Reading a nanobody interface with an Lrp family regulator

A tyrosine projecting from a helix is the landmark of this site, which also takes in a neighboring strand. The target is a DNA-binding Lrp family transcriptional regulator from Rhizobiaceae, possibly just one domain of it, and the binder is a nanobody. All structures and binding effects here are computed, not measured.

Target sequence: MKPIFVQLQCAPGKTYEVADAIYKKEIVSEMYSTSGDYDLLIKVYVEEGEDIGKFINDNIATVPGISRSLTTLTFNAF

Starting nanobody: QVQLQESGGGLVQAGGSLRLSCAASGRTSSIKSMAWFRQTPGKEREFVAAISLDKPVILYADSVKGRLTISRGNAKNTVSLQMNVLKPDDTAVYYCAASSEFLPSDADYWGQGTQVTVSS

Predicted complex (target, then binder):
């Protein structure tokens, strides 16, 4: 298992609804409201070799209210 | 079977600070999250902040980011809302909520509320 980080920009007033929908997918390890261009920062563990694009499409992109997403992959932990 | 008790409300000048507290009692073992909502007369109840009790998840409404901070209190099943740089627009009744779900958009339990009034 390795972590990935997803940042979400939400439609105005929709951040709580988006956070709730994401959490109900039961994929979230950590989730925070953030300042700046994005509204949410999410940490998710994925299996080695998993199709990240499909994972995002199936679990994140389907949630209404998301304006932008940015996925950050990780490699080895220090 | 869960009771929520808010405290810490009151009157404060704009730019000032208040700290709200909420304690849950009763059959609290099923509670997974606690949150603060607020309401002004004639308007719908508005989400303010939420914290999960079992995962590192903390959320804020856009209108309060950077000014209000939700945290777990020292006592079991207690949360606090530190409110800084208060504005007249923050005047409302603040409600504590608790849920067996992570985010209490459909909260199972509500407190009676505590009034916060911010004077200009």

Numbering runs sequentially along each chain, not by an antibody scheme. The landmark is target Y23, on the same helical face as Y16, A19 and D20. The nanobody's CDR2 pairs with the target strand at M31 and S33, while its CDR3 lies against the helix. All mutations are in the binder. Each candidate is compared with the baseline, the best design so far, and its mutations are kept only if it becomes the new baseline.

With a budget only for variants that improve binding, does L103->I with P104->W and S105->R qualify?

Prediction: It doesn't; binding is flat. In CDR3, I103 keeps the leucine's contacts with target Y16 and D20 but loses A19. A backbone hydrogen bond to Y16 shifts from binder position 105 to W104, and R105 forms a salt bridge with target E17. Gains and losses may simply cancel.

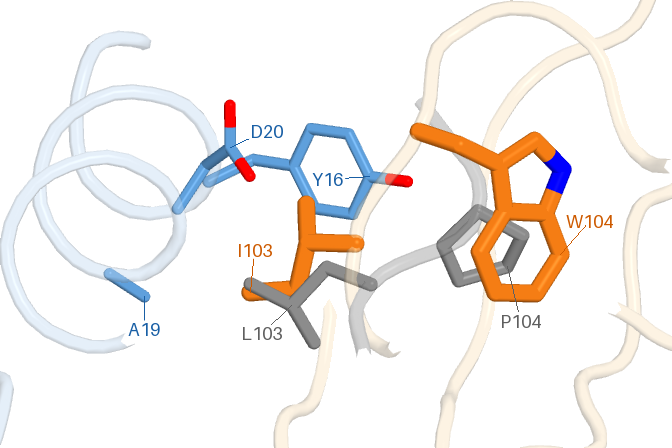
L103->I and P104->W beside target Y16, A19 and D20, with old side chains gray, new ones orange and target residues blue. Here and below, any dashes link polar atoms that lie close in one sampled model; a bond that most other predictions lack is treated as absent in the text.

How does I58->M rate as a modification to binding?

Prediction: Harmful, most likely. In CDR2, I58 makes backbone hydrogen bonds to target M31 and S33 and rests its side chain on target Y32. With methionine, the binder cannot be placed reliably. A flexible chain may support this strand pairing less well than a stiffer one.

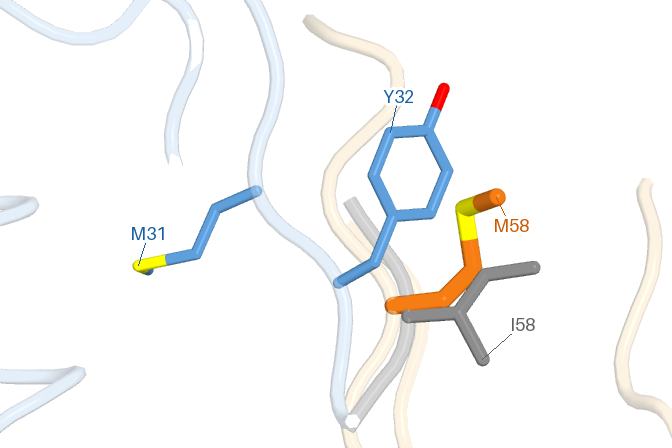
I58->M beside target M31 and Y32.

Does V57->R with L59->V make a better or a worse binder?

Prediction: A worse binder. These CDR2 residues cover a hydrophobic patch, V57 touching target Y23 and M31, and L59 touching A19 and M31. The candidate has no dependable pose. Adding a charge to that patch and shortening the leucine could each be costly, but the effects are not separated.

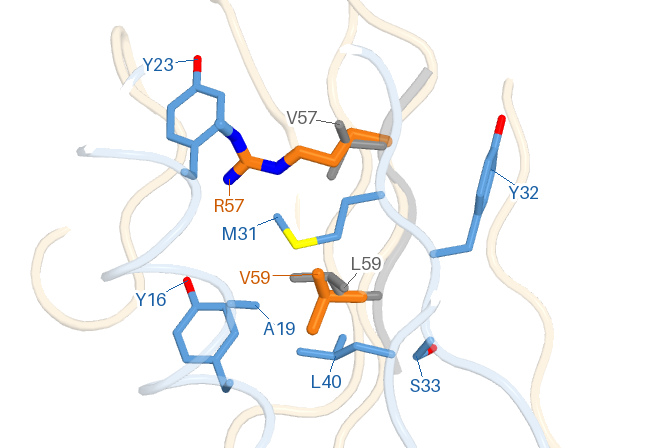
V57->R and L59->V among target residues including A19, Y23 and M31.

Is D54->Y likely to make the binder stickier?

Prediction: No, likely unchanged. D54 in CDR2 only grazes target Y23, and the tyrosine finds no lasting contact. An aromatic ring presumably adds little without a surface to lie against.

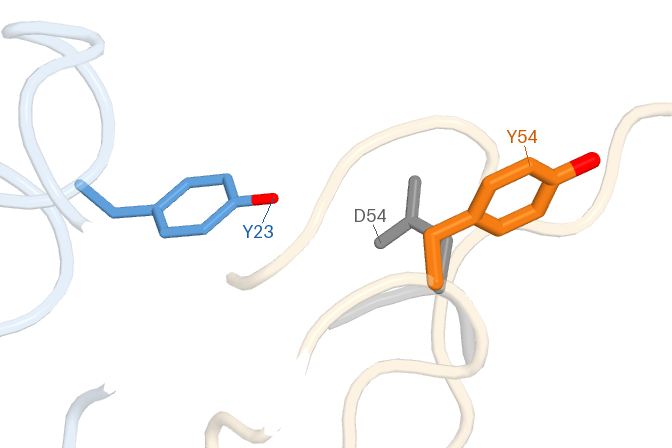
D54->Y near target Y23.

Does the I58->F variant show enhanced affinity over the baseline?

Prediction: Yes, enhanced, and it becomes the baseline. F58 keeps the backbone bonds to target M31 and S33 and the contact with Y32, although binder L103 loses touch with A19. Since the partners at position 58 are the same, the gain plausibly comes from a flat ring fitting better against the target's tyrosine.

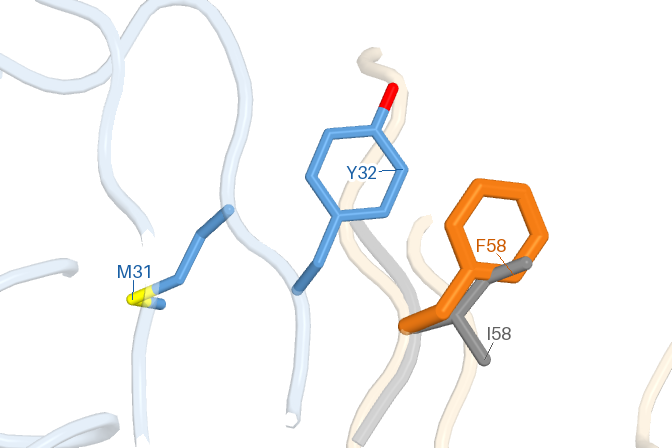
I58->F beside target M31 and Y32.

If only gains in binding are worth paying for, does P56->M with F102->S qualify?

Prediction: It qualifies; binding rises sharply, and both mutations enter the baseline. M56 in CDR2 keeps the proline's contacts with target E30 and M31 and adds a backbone bond to S29. In CDR3, F102 lay against target Y23, whereas S102 meets K24. Binder D54 and the backbone of binder K32 now hydrogen-bond to Y23, and L103 regains A19, while binder S52 and K55 lose their bonds to Y23 and V28, respectively. Removing the ring may let the loops settle around Y23, but neither mutation is tested alone.

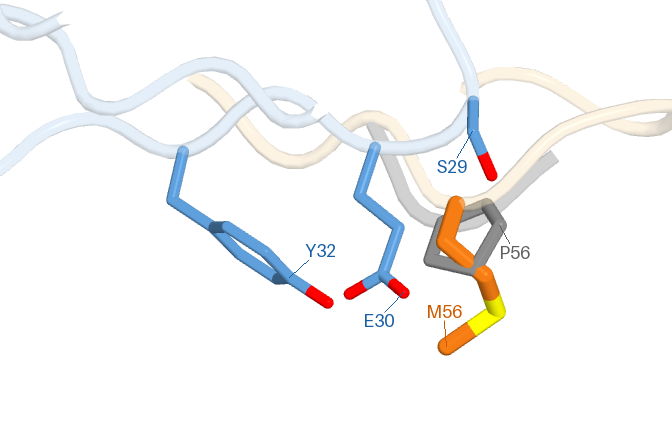
P56->M beside target S29, E30 and Y32.

How should V57->F be rated for its effect on binding?

Prediction: Very harmful, most likely. V57 sits against target Y23 and M31, and with phenylalanine no reliable complex emerges. The larger ring may not fit among the neighbors it has in this baseline.

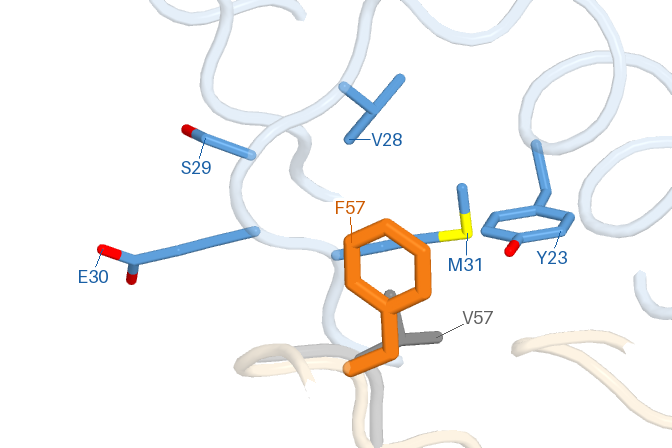
V57->F among target Y23, V28, S29, E30 and M31.

Is the binder better or worse with D54->N, S102->Y and L103->R?

Prediction: Much worse. In the baseline, D54 hydrogen-bonds to target Y23, S102 touches K24, and L103 spreads across Y16, A19, D20 and Y23. The candidate cannot be docked with confidence. A charged arginine on that largely hydrophobic face is one suspect, though the other mutations may share the blame.

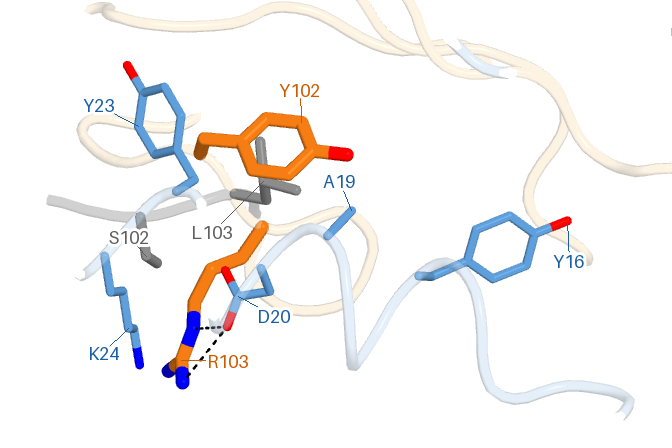
L103->R and S102->Y beside target Y16, A19, D20, Y23 and K24.

Are S33->T, M56->P and V57->F together likely to make the binder stickier?

Prediction: Yes, likely stickier, and this becomes the baseline. Binder T33 in CDR1 rests on target Y23, which the serine only brushed. F57 keeps Y23 and M31 and also reaches A19 and I22. P56 gives up the backbone bond to target S29, but binder K55 regains its bond to V28 and L59 reaches Y16. Some binder contacts with Y23 and K24 are lost.

The same V57->F was very harmful alone, so its value depends on context. The restored proline may shape CDR2 to accommodate the ring, though T33 could also contribute.

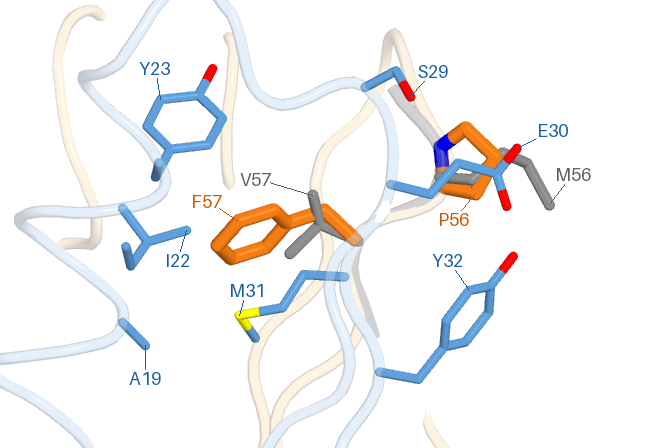
M56->P and V57->F among target residues including A19, I22, Y23, E30 and M31.

Does the F57->T variant have higher affinity than the baseline?

Prediction: No, diminished. Of the ring's partners, target A19, I22, Y23 and M31, threonine retains only M31. Binder L59 also loses Y16 and M31, and new CDR3 contacts with Y23 and K24 do not compensate. A small polar side chain probably leaves this hydrophobic patch poorly covered.

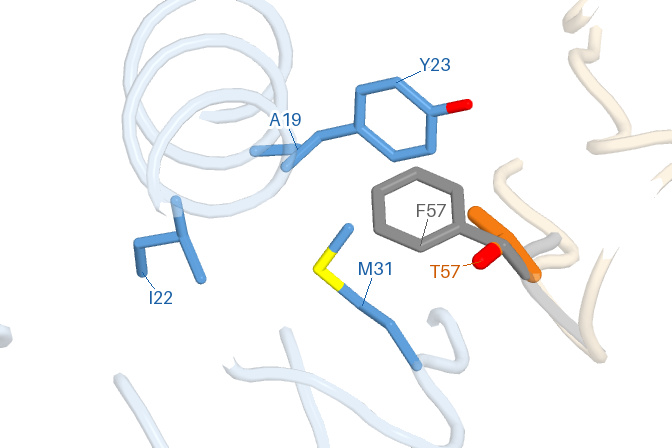
F57->T beside target A19, I22, Y23 and M31.

On a budget reserved for improved binding, does T33->F with L59->M make the cut?

Prediction: It doesn't; binding goes down. Binder F33 touches target Y23, as the threonine did, while M59 keeps Y16 and A19 but trades M31 for T15. Binder F57 loses I22 and Y23. Either new side chain may nudge that ring out of place.

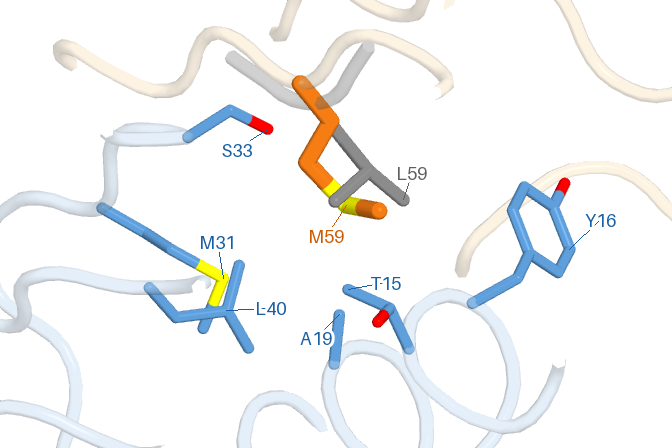
L59->M among target residues including T15, Y16, A19 and M31.

How do F58->I, S100->K and S102->P rate as a combined change to binding?

Prediction: Very harmful, most likely. The candidate has no trustworthy pose. It gives up the ring against target Y32, undoing an earlier gain. In CDR3, S100 had no steady contact and S102 only skimmed target D20, Y23 and K24, but a new charge or a rigid proline could still disturb the loop.

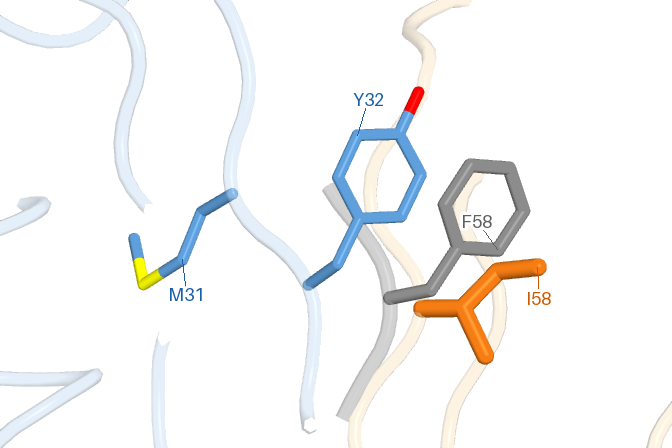
F58->I beside target M31 and Y32.

Do T33->I, F58->Y and S102->R yield a better or a worse binder?

Prediction: Neither; it stays comparable. Binder I33 still meets target Y23, Y58 preserves the strand pairing and the contact with Y32, and R102 lies against K24. Elsewhere, binder K55, F57 and L59 lose Y23, I22 and M31, respectively. Tyrosine seems an acceptable ring at position 58, at least in this combination.

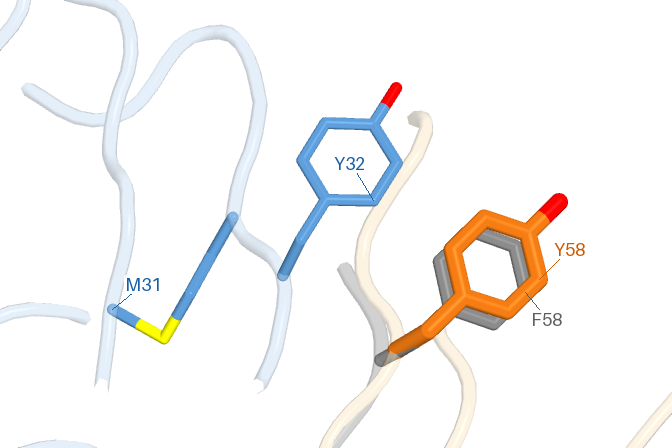
F58->Y beside target M31 and Y32.

Is F58->S with E101->D and S102->G likely to make the binder stickier?

Prediction: No, likely less sticky. S58 keeps the backbone bond to target M31 but loses the bond to S33 and the contact with Y32, and binder F57 loses I22. CDR3 positions 101 and 102 are marginal to the interface before and after. The missing ring is the likeliest cause, though it is not isolated.

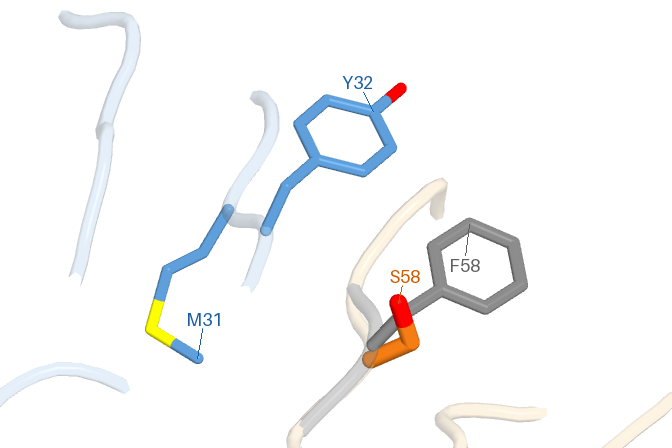
F58->S beside target M31 and Y32.

Does the variant with D54->K and S102->D show enhanced affinity over the baseline?

Prediction: No, greatly diminished. D54 merely brushes target Y23, and S102 lies lightly by D20, Y23 and K24, yet the candidate has no reliable placement. These faint contacts do not explain so large a drop. Repulsion between binder D102 and target D20, or binder K54 and the target's lysines, is only a possibility.

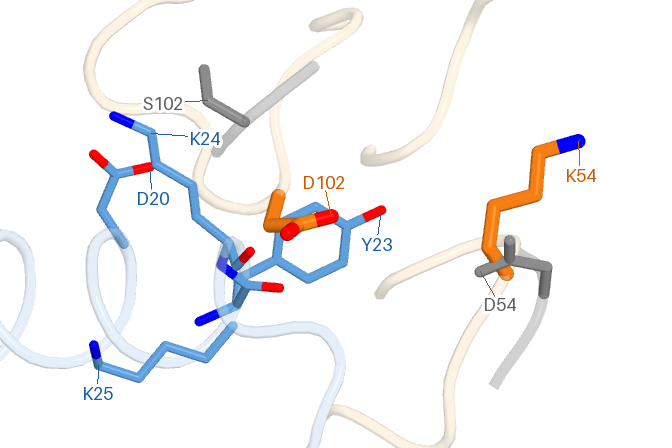
S102->D and D54->K near target D20, Y23, K24 and K25, with the variant laid onto the earlier design's pose.

If only improved binding earns a place in the budget, does F57->W with L103->N qualify?

Prediction: It doesn't; binding falls steeply. F57 covers target A19, I22, Y23 and M31, and L103 covers Y16, A19 and D20. With both replaced, the modelled complex is uncertain. Tryptophan may be too large for its space, asparagine too polar for the helix face, or both.

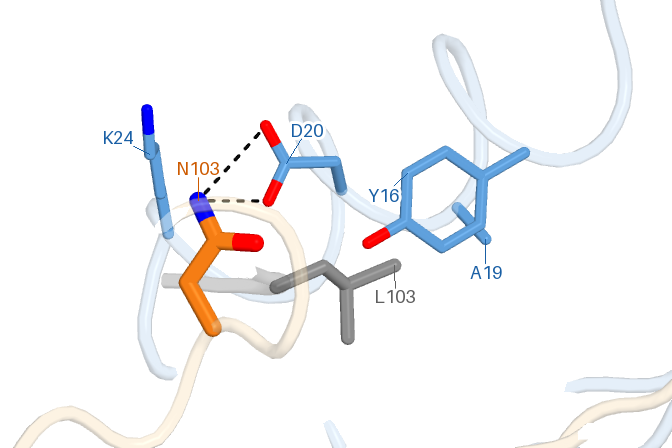
L103->N beside target Y16, A19, D20 and K24.

How does D54->E rate for its effect on binding?

Prediction: Neutral, most likely. The longer glutamate hydrogen-bonds to target Y23, which the aspartate only grazed. Binder S102 gains K24 while F57 loses I22. A bond at the rim may be worth little, since water competes for the same groups.

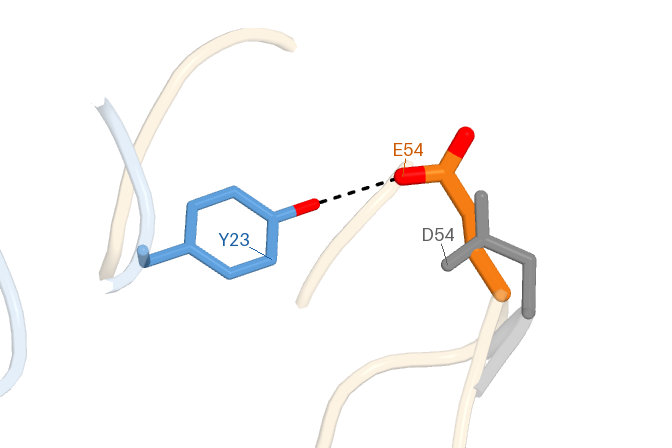
D54->E near target Y23.

Does F57->L leave the binder better or worse?

Prediction: Neither; it stays comparable. Leucine holds target Y23 and M31 without reaching A19 or I22. Binder K55 loses Y23 and L59 loses Y16, while S102 and L103 gain K24 and Y23, respectively. Set beside threonine, this suggests that hydrophobic cover of Y23 and M31 matters more than aromaticity.

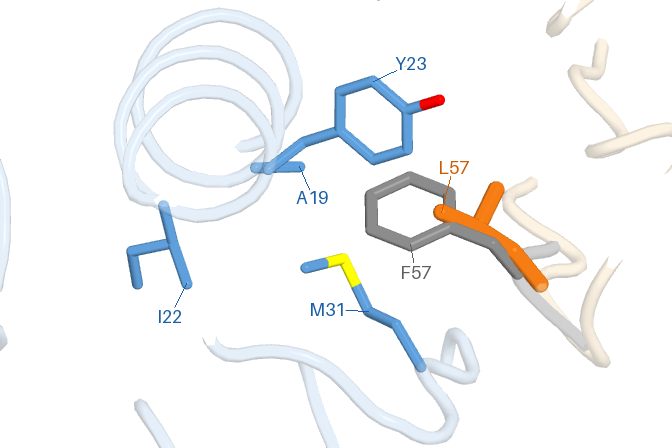
F57->L beside target A19, I22, Y23 and M31.

The best design overall is the baseline set by S33->T, M56->P and V57->F. It differs from the start by S33->T, V57->F, I58->F and F102->S, with the original proline back at 56. It is predicted to bind far better than the starting nanobody, and its modelled interface is confident.

Final nanobody: QVQLQESGGGLVQAGGSLRLSCAASGRTSSIKTMAWFRQTPGKEREFVAAISLDKPFFLYADSVKGRLTISRGNAKNTVSLQMNVLKPDDTAVYYCAASSESLPSDADYWGQGTQVTVSS

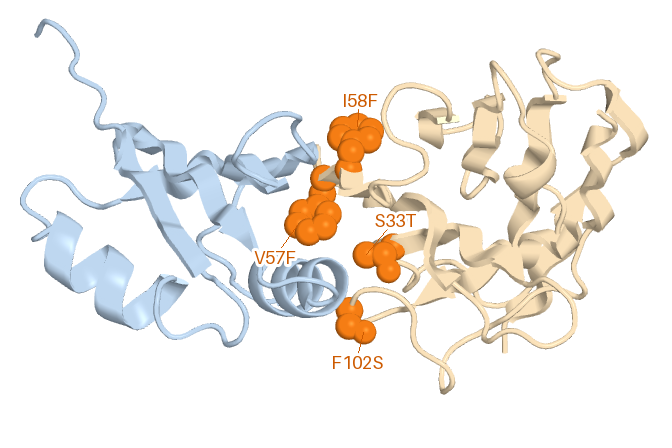
The whole final complex, with the target pale blue, the binder pale orange and side chains that differ from the start as orange spheres.

The predictions favor a binder that pairs with the target's strand and covers the adjacent helix with hydrophobic side chains. Binder P56, F58 and Y60 supply backbone bonds to target M31 and S33, and position 58 does best with an aromatic ring against target Y32. Position 57 suits phenylalanine or leucine over target Y23 and M31, with phenylalanine favored only in the company of binder P56 and T33. Leucines at binder 59 and 103 cover target Y16 and A19, and no candidate replacing either comes out ahead. A small serine at binder 102 is part of the largest predicted gain, while tyrosine or glutamate at 54 adds nothing clear.

The predictions argue against methionine at binder 58 and threonine at 57. Less certainly, because these changes come in combinations, they disfavor serine at 58, arginine or tryptophan at 57, polar or charged residues at 103, and lysine at 54 together with aspartate at 102.